# Redesigning a minibinder for a nucleotidyltransferase

Our target is a nucleotidyltransferase from Desulfosarcina ovata.

Target sequence: MDVTSISLNHQQVIDALVQVLDKDKRVAFAYLYGSIAIEGSGHDVDVAVYPRSGIDDASLCIDLRIELHKKIGIAPESFDIQNISGIIEKGDILALLYLRNVLEKGMILVNKEKVVHADFLERYGRKFRACESLMKELLT

Starting binder: MKKEERKHFIAELEAEEEVLKENTEFYAFLLKMVLEDLEDDDDDSDDEEKIERIIERLEEDYEASKKELEPVKREIKKILR

The predicted pose of the binder on its target:
């Protein structure tokens, strides 16, 4: 059965996200972001997911959308689930600004690997500062 | 120094100050998040020690960004006063 996101309240969506993400052993941590995280409303549900190291994450985002649909009936395409592994290392400025928005304006949904999450934050901070320092050098 | 050169120099300093201020504030934010991760764990474990080491390095990065900001702030104040 296909149920639109407007038929469920914000808290029901968050509860389903936490349950599905917590159950999936491939997930290390995840954030809810975008308008639903900030304002409690919106058409799309934006999720950033960081997988555990050493796992096959090729179908993770697709599998999560399917599992969420099974759980609460929302169409899979209403979920915008992004795998953020490697985004820091590949990072152009747009990717780093995307992550800043996720971290500053989002909310953590699960954190099953505290060291992995803390390490990610340190790596992000150093990469972002390195990019800002380079831009400063080019301006002088 | 020509008037146009001074104007561009001030604009460059103001842009640099804004970037450095935002970076400093963001490091403080990152540090707060990692400290919250540590608070969720009431066990003394290897993970706690690893997180504490990350906190130490983030504190160093935060202090370094503050040190970069201070000379720029002083130069702008000197020029504008």
């Amino acid at each position: 059965m296909d149920v639109t996101s407007i038929s469920l309240n914000h808290q029901q969506v968050i509860d389903a996200l936490v349950q599905v993400l917590d159950k999936d052993k491939r997930v290390a941590f995840a954030y809810l972001y975008g308008s639903i995280a900030i304002e409690g409303s919106g058409h799309d549900v934006d999720v950033a997911v960081y997988p555990r190291s050493g796992i096959d994450d090729a179908s993770l985002c697709i599998d999560l959308r399917i599992e969420l649909h099974k759980k609460i009936g929302i169409a899979p395409e209403s979920f915008d689930i992004q795998n953020i592994s490697g985004i820091i290392e590949k990072g152009d400025i747009l990717a780093l600004l995307y992550l800043r928005n996720v971290l500053e304006k989002g909310m953590i949904l699960v954190n099953k690997e505290k060291v992995v999450h803390a390490d990610f934050l340190e790596r992000y901070g150093r990469k972002f500062r390195a990019c800002e320092s380079l831009m400063k050098e080019l301006l002088t | 120094m020509k008037k146009e050169e001074r104007k561009h120099f001030i604009a460059e300093l103001e842009a640099e100050e804004e970037v450095l201020k935002e970076n400093t504030e963001f490091y403080a934010f990152l540090l707060k998040m990692v400290l919250e991760d540590l608070e969720d764990d009431d066990d003394d474990s290897d993970d706690e020690e690893k997180i504490e080491r990350i906190i130490e390095r983030l504190e160093e990065d935060y202090e370094a960004s503050k040190k970069e900001l201070e000379p720029v702030k002083r130069e702008i104040k000197k020029i504008l006063r």

Every structure and every effect on binding here comes from computation, not experiment.

## 1. E22K, L30H and E68W

We begin with three substitutions in the starting binder, our first template. On helix 1, E22 makes a backbone hydrogen bond to target R100, and L30 rests against target L121. On helix 2, E68 forms a salt bridge with target R129.

We annotate this variant as strongly affinity-reducing in the prediction. No reliable complex emerges, so we cannot read its contacts. Polar histidine may suit the leucine neighbour poorly, but both charge changes are suspects too.

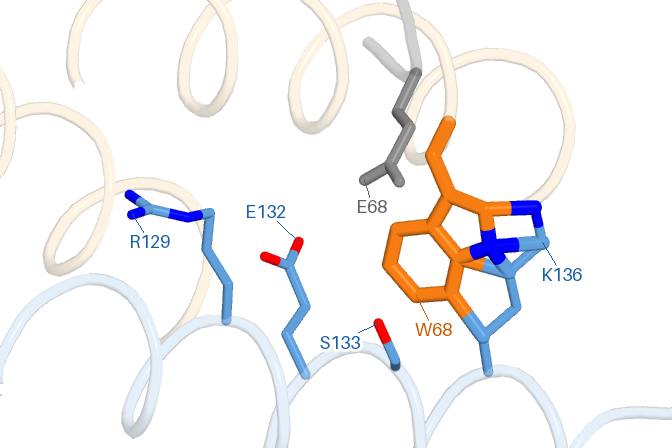
E68W near target R129, E132 and K136, with the old side chain gray, the new one orange and target residues blue. These views use one predicted model apiece and draw its polar contacts as dashes; the text counts only contacts that most of the models share.

## 2. F26D, I54L and R57N

Binder F26 lies against target R100, E104 and Y124. On helix 2, I54 covers target A118, D119 and E122, while R57 pairs with E122.

These substitutions are predicted to be highly detrimental to binding, and the binder's placement becomes uncertain. My main suspect is F26D, which trades a broad ring for a negative charge near target E104.

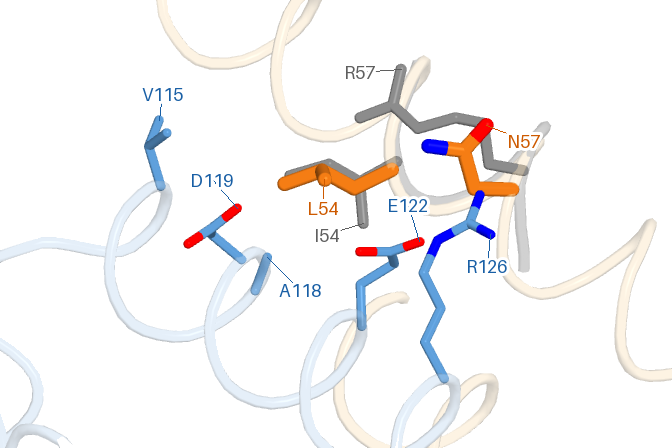
I54L and R57N beside target A118, D119, E122 and R126.

## 3. E22Q, I54Y and D61E

We revisit binder E22, bonded to target R100, and I54, over target A118, D119 and E122. Binder D61 forms a salt bridge with target R126.

This variant is predicted to bind about as strongly as the template, which stays. Q22 keeps the backbone bond, Y54 adds a hydrogen bond to target D119, and E61 switches to target R129. These positions seem accommodating, though gains and losses could cancel.

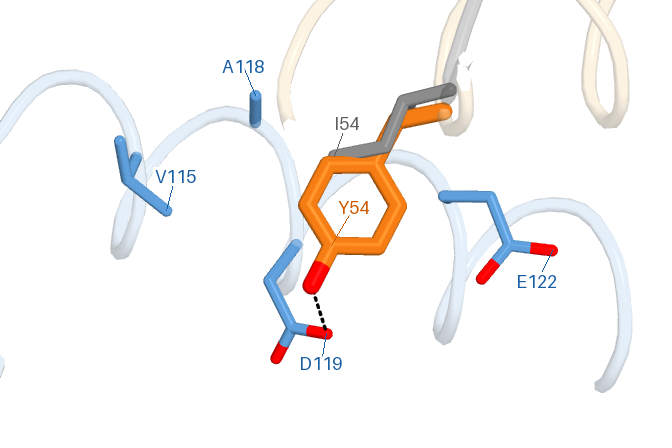
I54Y with target V115, A118, D119 and E122.

## 4. I51V and L58F

Both sites are on helix 2, where I51 touches target K114 and V115, and L58 touches target E122.

With these substitutions, we expect a far looser grip on the target. The model finds no dependable arrangement. A rigid phenyl ring might crowd the target helix, or the shorter valine might leave a gap.

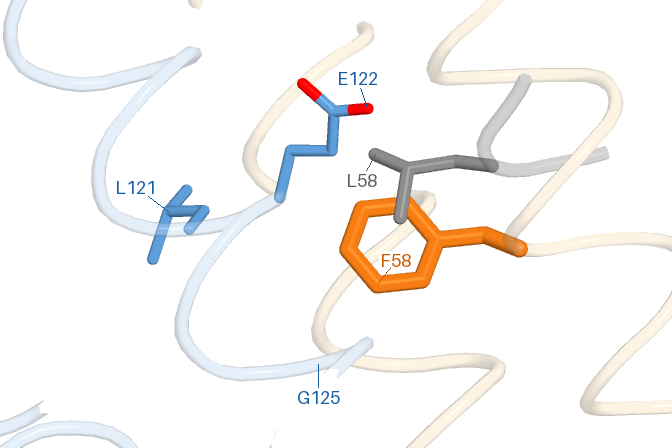
L58F facing target L121, E122 and G125.

## 5. D41Y and D43L

Now we move to the binder's acidic loop. D41 only grazes target K114, and D43 has no lasting partner.

Predicted affinity is higher, and this variant becomes the template. L43 settles against target K114, as does binder D37, while Y41 makes no persistent contact. Leucine plausibly suits the hydrocarbon stem of the lysine, though thinning out the loop's crowded negative charges may also help.

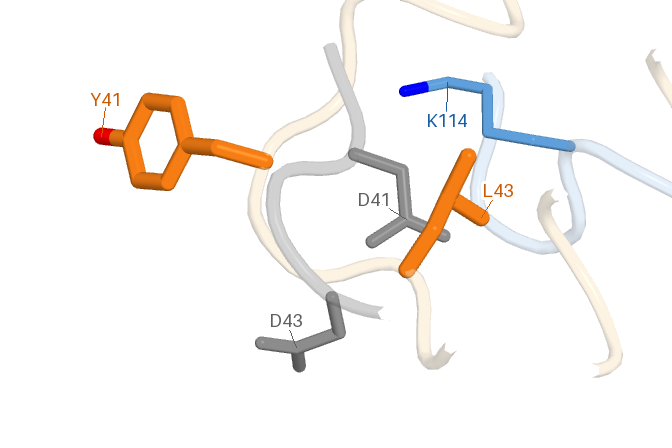
D43L and D41Y near target K114, with the old binder laid onto the new pose.

## 6. L20H and V34L

On helix 1, L20 brushes target E132 and K136, while V34 sits against target A118 and L121.

Carrying these substitutions, the binder forms a weaker predicted interaction, so we keep the template. H20 gains a hydrogen bond to target E132 and L34 retains both neighbours, but binder D37 loses its bond to the backbone of target A118. Perhaps leucine is too bulky here and nudges the helices apart.

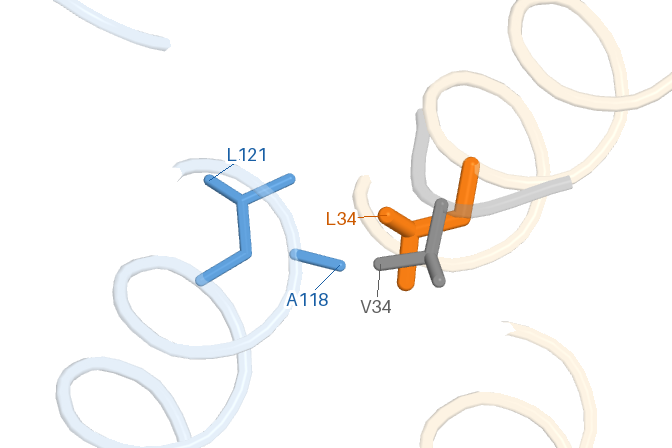
V34L against target A118 and L121.

## 7. F26Y and K50N

Binder F26 contacts target R100, E104 and Y124, and K50, on helix 2, leans on target V115.

The predicted effect is affinity-reducing, and we leave both behind. Yet Y26 keeps its neighbours and adds target F128, while N50 still reaches V115. The contacts do not explain the loss.

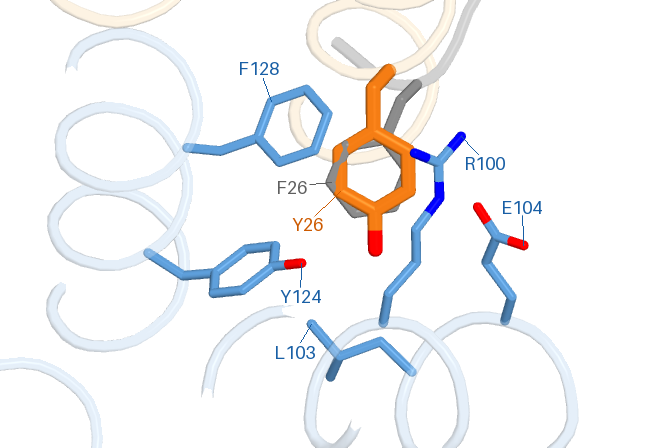
F26Y among target R100, L103, E104, Y124 and F128.

## 8. E16Y, Y27K and D61S

Binder E16 skims target K136. Y27 lies over target G125 and R129, hydrogen bonding to the G125 backbone, and D61 now has a backbone hydrogen bond with R129.

Together, these are predicted to do serious harm to binding. Y16 reaches target M135, but S61 loses steady contact, and K27 puts a positive charge beside target R129. Glycine leaves room for a flat ring, so losing the tyrosine and adding repulsion is a likely cause.

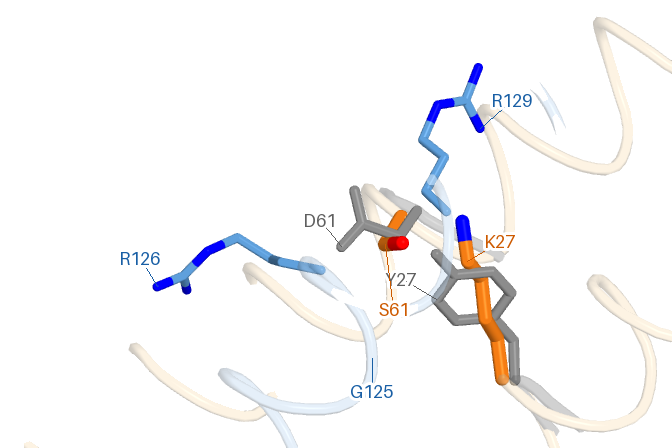
Y27K and D61S near target G125, R126 and R129.

## 9. N23D and D40T

N23, on helix 1, touches target F128 and hydrogen bonds to target E132. In the loop, D40 forms a salt bridge with target K114.

The variant is computed to bind less strongly than the template. D23 loses the hydrogen bond and brings a negative charge up to E132, while T40 touches K114 without the salt bridge. Repulsion between the two acids seems a reasonable explanation, though we cannot separate the substitutions.

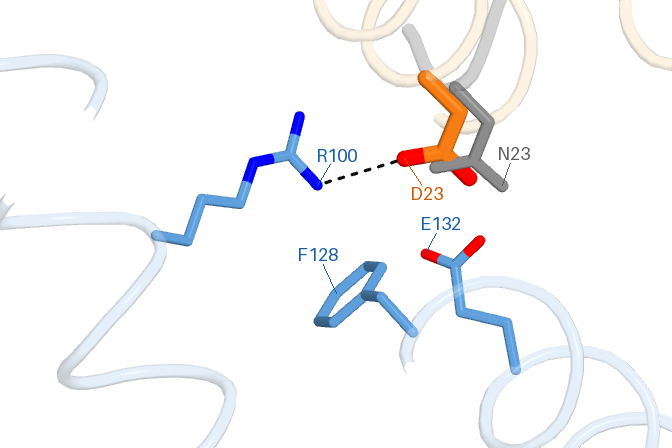
N23D with target R100, F128 and E132.

## 10. N23Q, D37Q and E68D

Again we change N23, the partner of target E132. Binder D37 hydrogen bonds to target N111, H117 and the A118 backbone, and E68 pairs with target R129.

The modelled grip is about as tight as before, so the template stays. Q37 keeps the bonds to N111 and H117, D68 keeps its salt bridge, and Q23 shifts to R129. The bond to E132 appears dispensable, which suggests that charge was the trouble with D23.

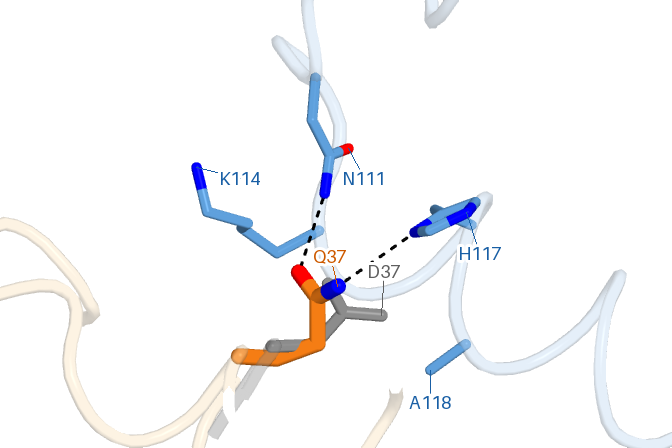
D37Q with target N111, K114, H117 and A118.

## 11. F29L and D37I

On helix 1, F29 covers target L103 and E104, and D37 has its hydrogen bonds around target N111 and H117.

Predicted affinity is similar, and we adopt neither substitution. L29 touches only E104, while I37 gives up the hydrogen bonds and nestles against target K114, H117 and A118. Nonpolar contact can apparently stand in for polar bonds here.

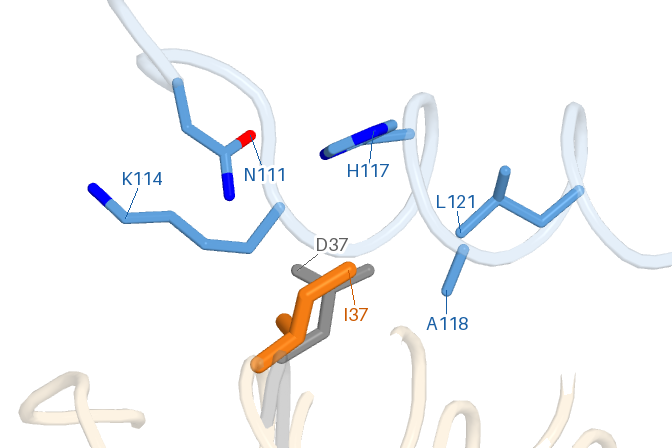
D37I among target N111, K114, H117, A118 and L121.

## 12. F29I and M33Q

We take F29, over target L103 and E104, together with M33, a turn along the helix, which touches target Y31 and L121.

The computed interaction is stronger, and this is our new template. Q33 keeps those neighbours and adds hydrogen bonds to target Y31 and the L103 backbone. I29 touches only E104, and binder L30 now reaches L103. Glutamine probably helps by matching methionine's reach while satisfying polar groups, although I29 may contribute.

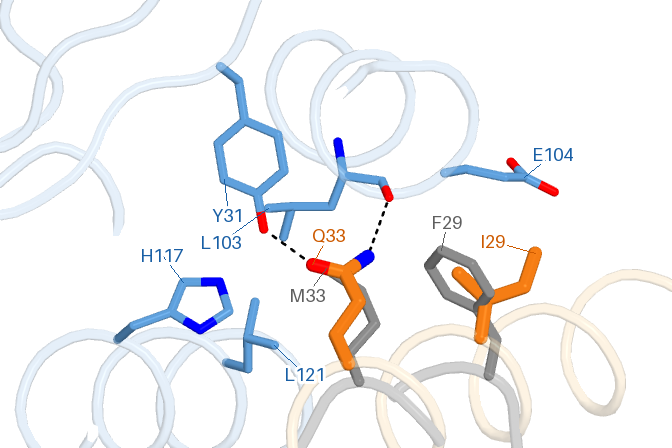
M33Q and F29I with target Y31, L103, E104 and L121.

## 13. D47G and I54L

On helix 2, D47 rests against target V115, and I54 spans target A118, D119 and E122.

We annotate the pair as affinity-neutral in the prediction, and keep the template. L54 holds the same neighbours, G47 hardly reaches V115, and binder D40 and L43 lose their hold on target K114. This tolerance suggests that I54L was not the main problem in variant 2.

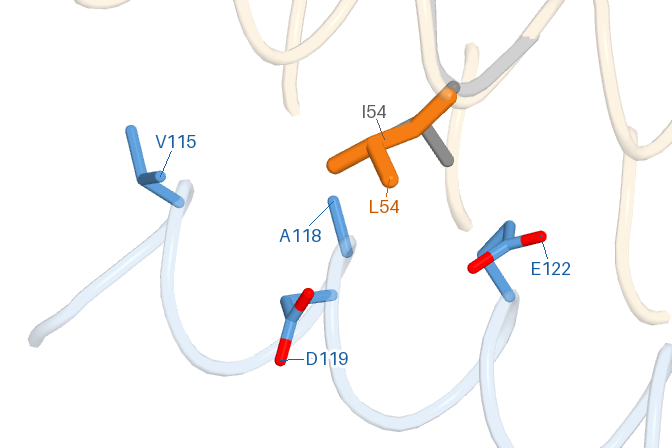
I54L beside target V115, A118, D119 and E122.

## 14. E5D, L58M and D61T

Binder E5 has no regular target partner. L58 touches target E122, and D61 now only skirts target G125, R126 and R129.

These substitutions are predicted to benefit binding, and all three enter the template. M58 reaches target L121 as well as E122, T61 lies against R129, and D5 remains without a partner. Flexible methionine may fit where phenylalanine could not, though no substitution is tested alone.

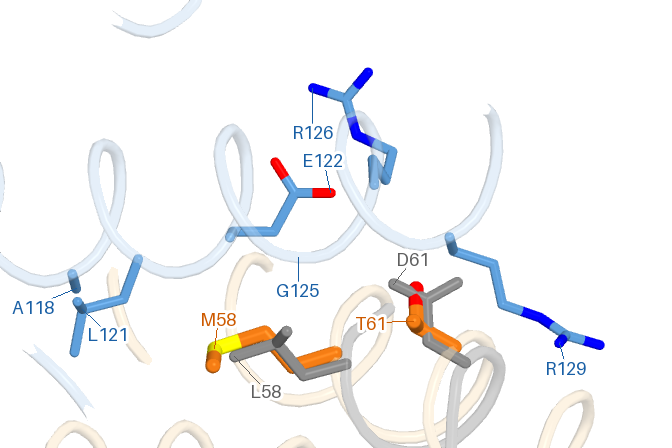
L58M and D61T near target L121, E122, G125 and R129.

## 15. Y27E and T61D

Binder Y27 now lies across target G125, F128 and R129, with hydrogen bonds to the R129 backbone and target E132. T61 also touches R129.

The variant is expected to bind less strongly than the template. E27 forms a salt bridge with R129, and D61 with target R126, but the ring's contacts vanish and binder M58 leaves target L121. Even a complementary charge seems a poor replacement for this tyrosine.

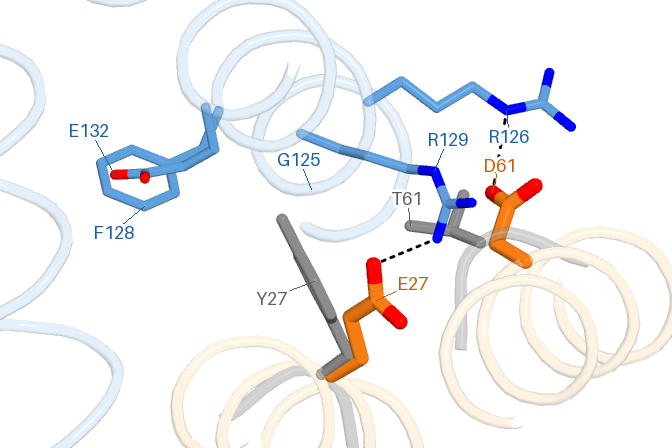
Y27E and T61D with target G125, R126, F128, R129 and E132.

## 16. I54A and T61D

Here T61, against target R129, changes alongside I54, which covers target A118, D119 and E122.

We expect about the same grip, so the template stands. A54 loses only D119, and D61 still touches R129. Since aspartate is tolerated here, Y27E looks like the costly substitution in the previous variant.

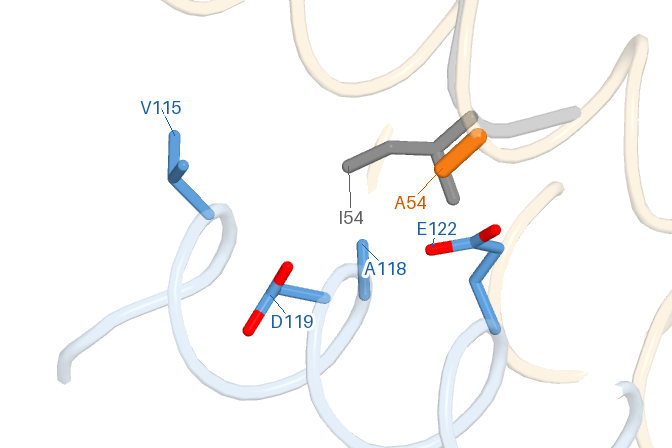
I54A facing target A118, D119 and E122.

## 17. K32S and I54A

K32, on helix 1, has no sustained target contact, while I54 again starts against target A118, D119 and E122.

Predicted affinity is similar, and the template is unchanged. S32 finds no partner, and A54 keeps A118 and E122. With alanine tolerated in both pairings, bulk at position 54 seems to matter little.

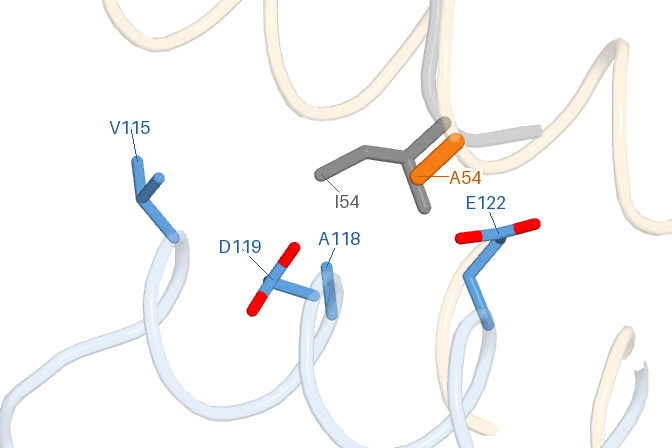
I54A with target V115, A118, D119 and E122.

## What the target asks for

Our best design is variant 14, carrying E5D, F29I, M33Q, D41Y, D43L, L58M and D61T. Its modelled interface is confident, and it is predicted to bind far better than the starting binder.

Final binder: MKKEDRKHFIAELEAEEEVLKENTEFYAILLKQVLEDLEDYDLDSDDEEKIERIIERMEETYEASKKELEPVKREIKKILR

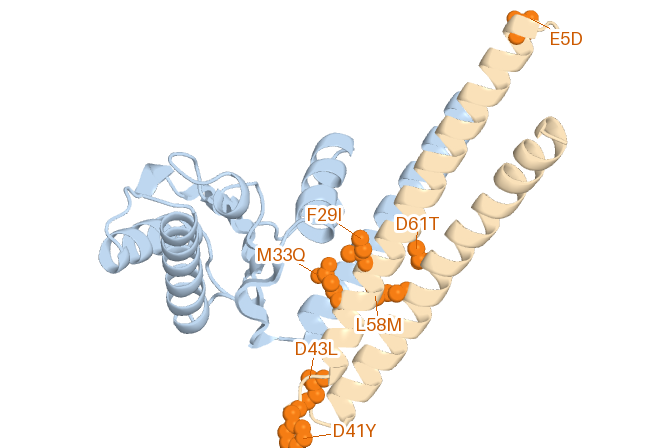
The final complex, with the target pale blue, the binder pale orange and side chains that differ from the start as orange spheres.

The predictions favor two aromatic anchors on binder helix 1: F26 against target R100, L103, E104 and Y124, and Y27 across target G125, F128 and R129. They favor compact nonpolar residues at binder positions 29, 30 and 34, and glutamine at 33 to hydrogen bond with target Y31 and the L103 backbone. Loop L43 suits target K114. On helix 2, they favor keeping I51 by target V115, with flexible M58 reaching target L121 and E122. Binder positions 37, 54 and 61 are more forgiving.

They disfavor charges in place of either aromatic anchor, an acid at binder position 23 beside target E132, and possibly histidine at 30, extra bulk at 34 or a ring at 58. Because the substitutions always come in groups, each of these preferences remains an inference.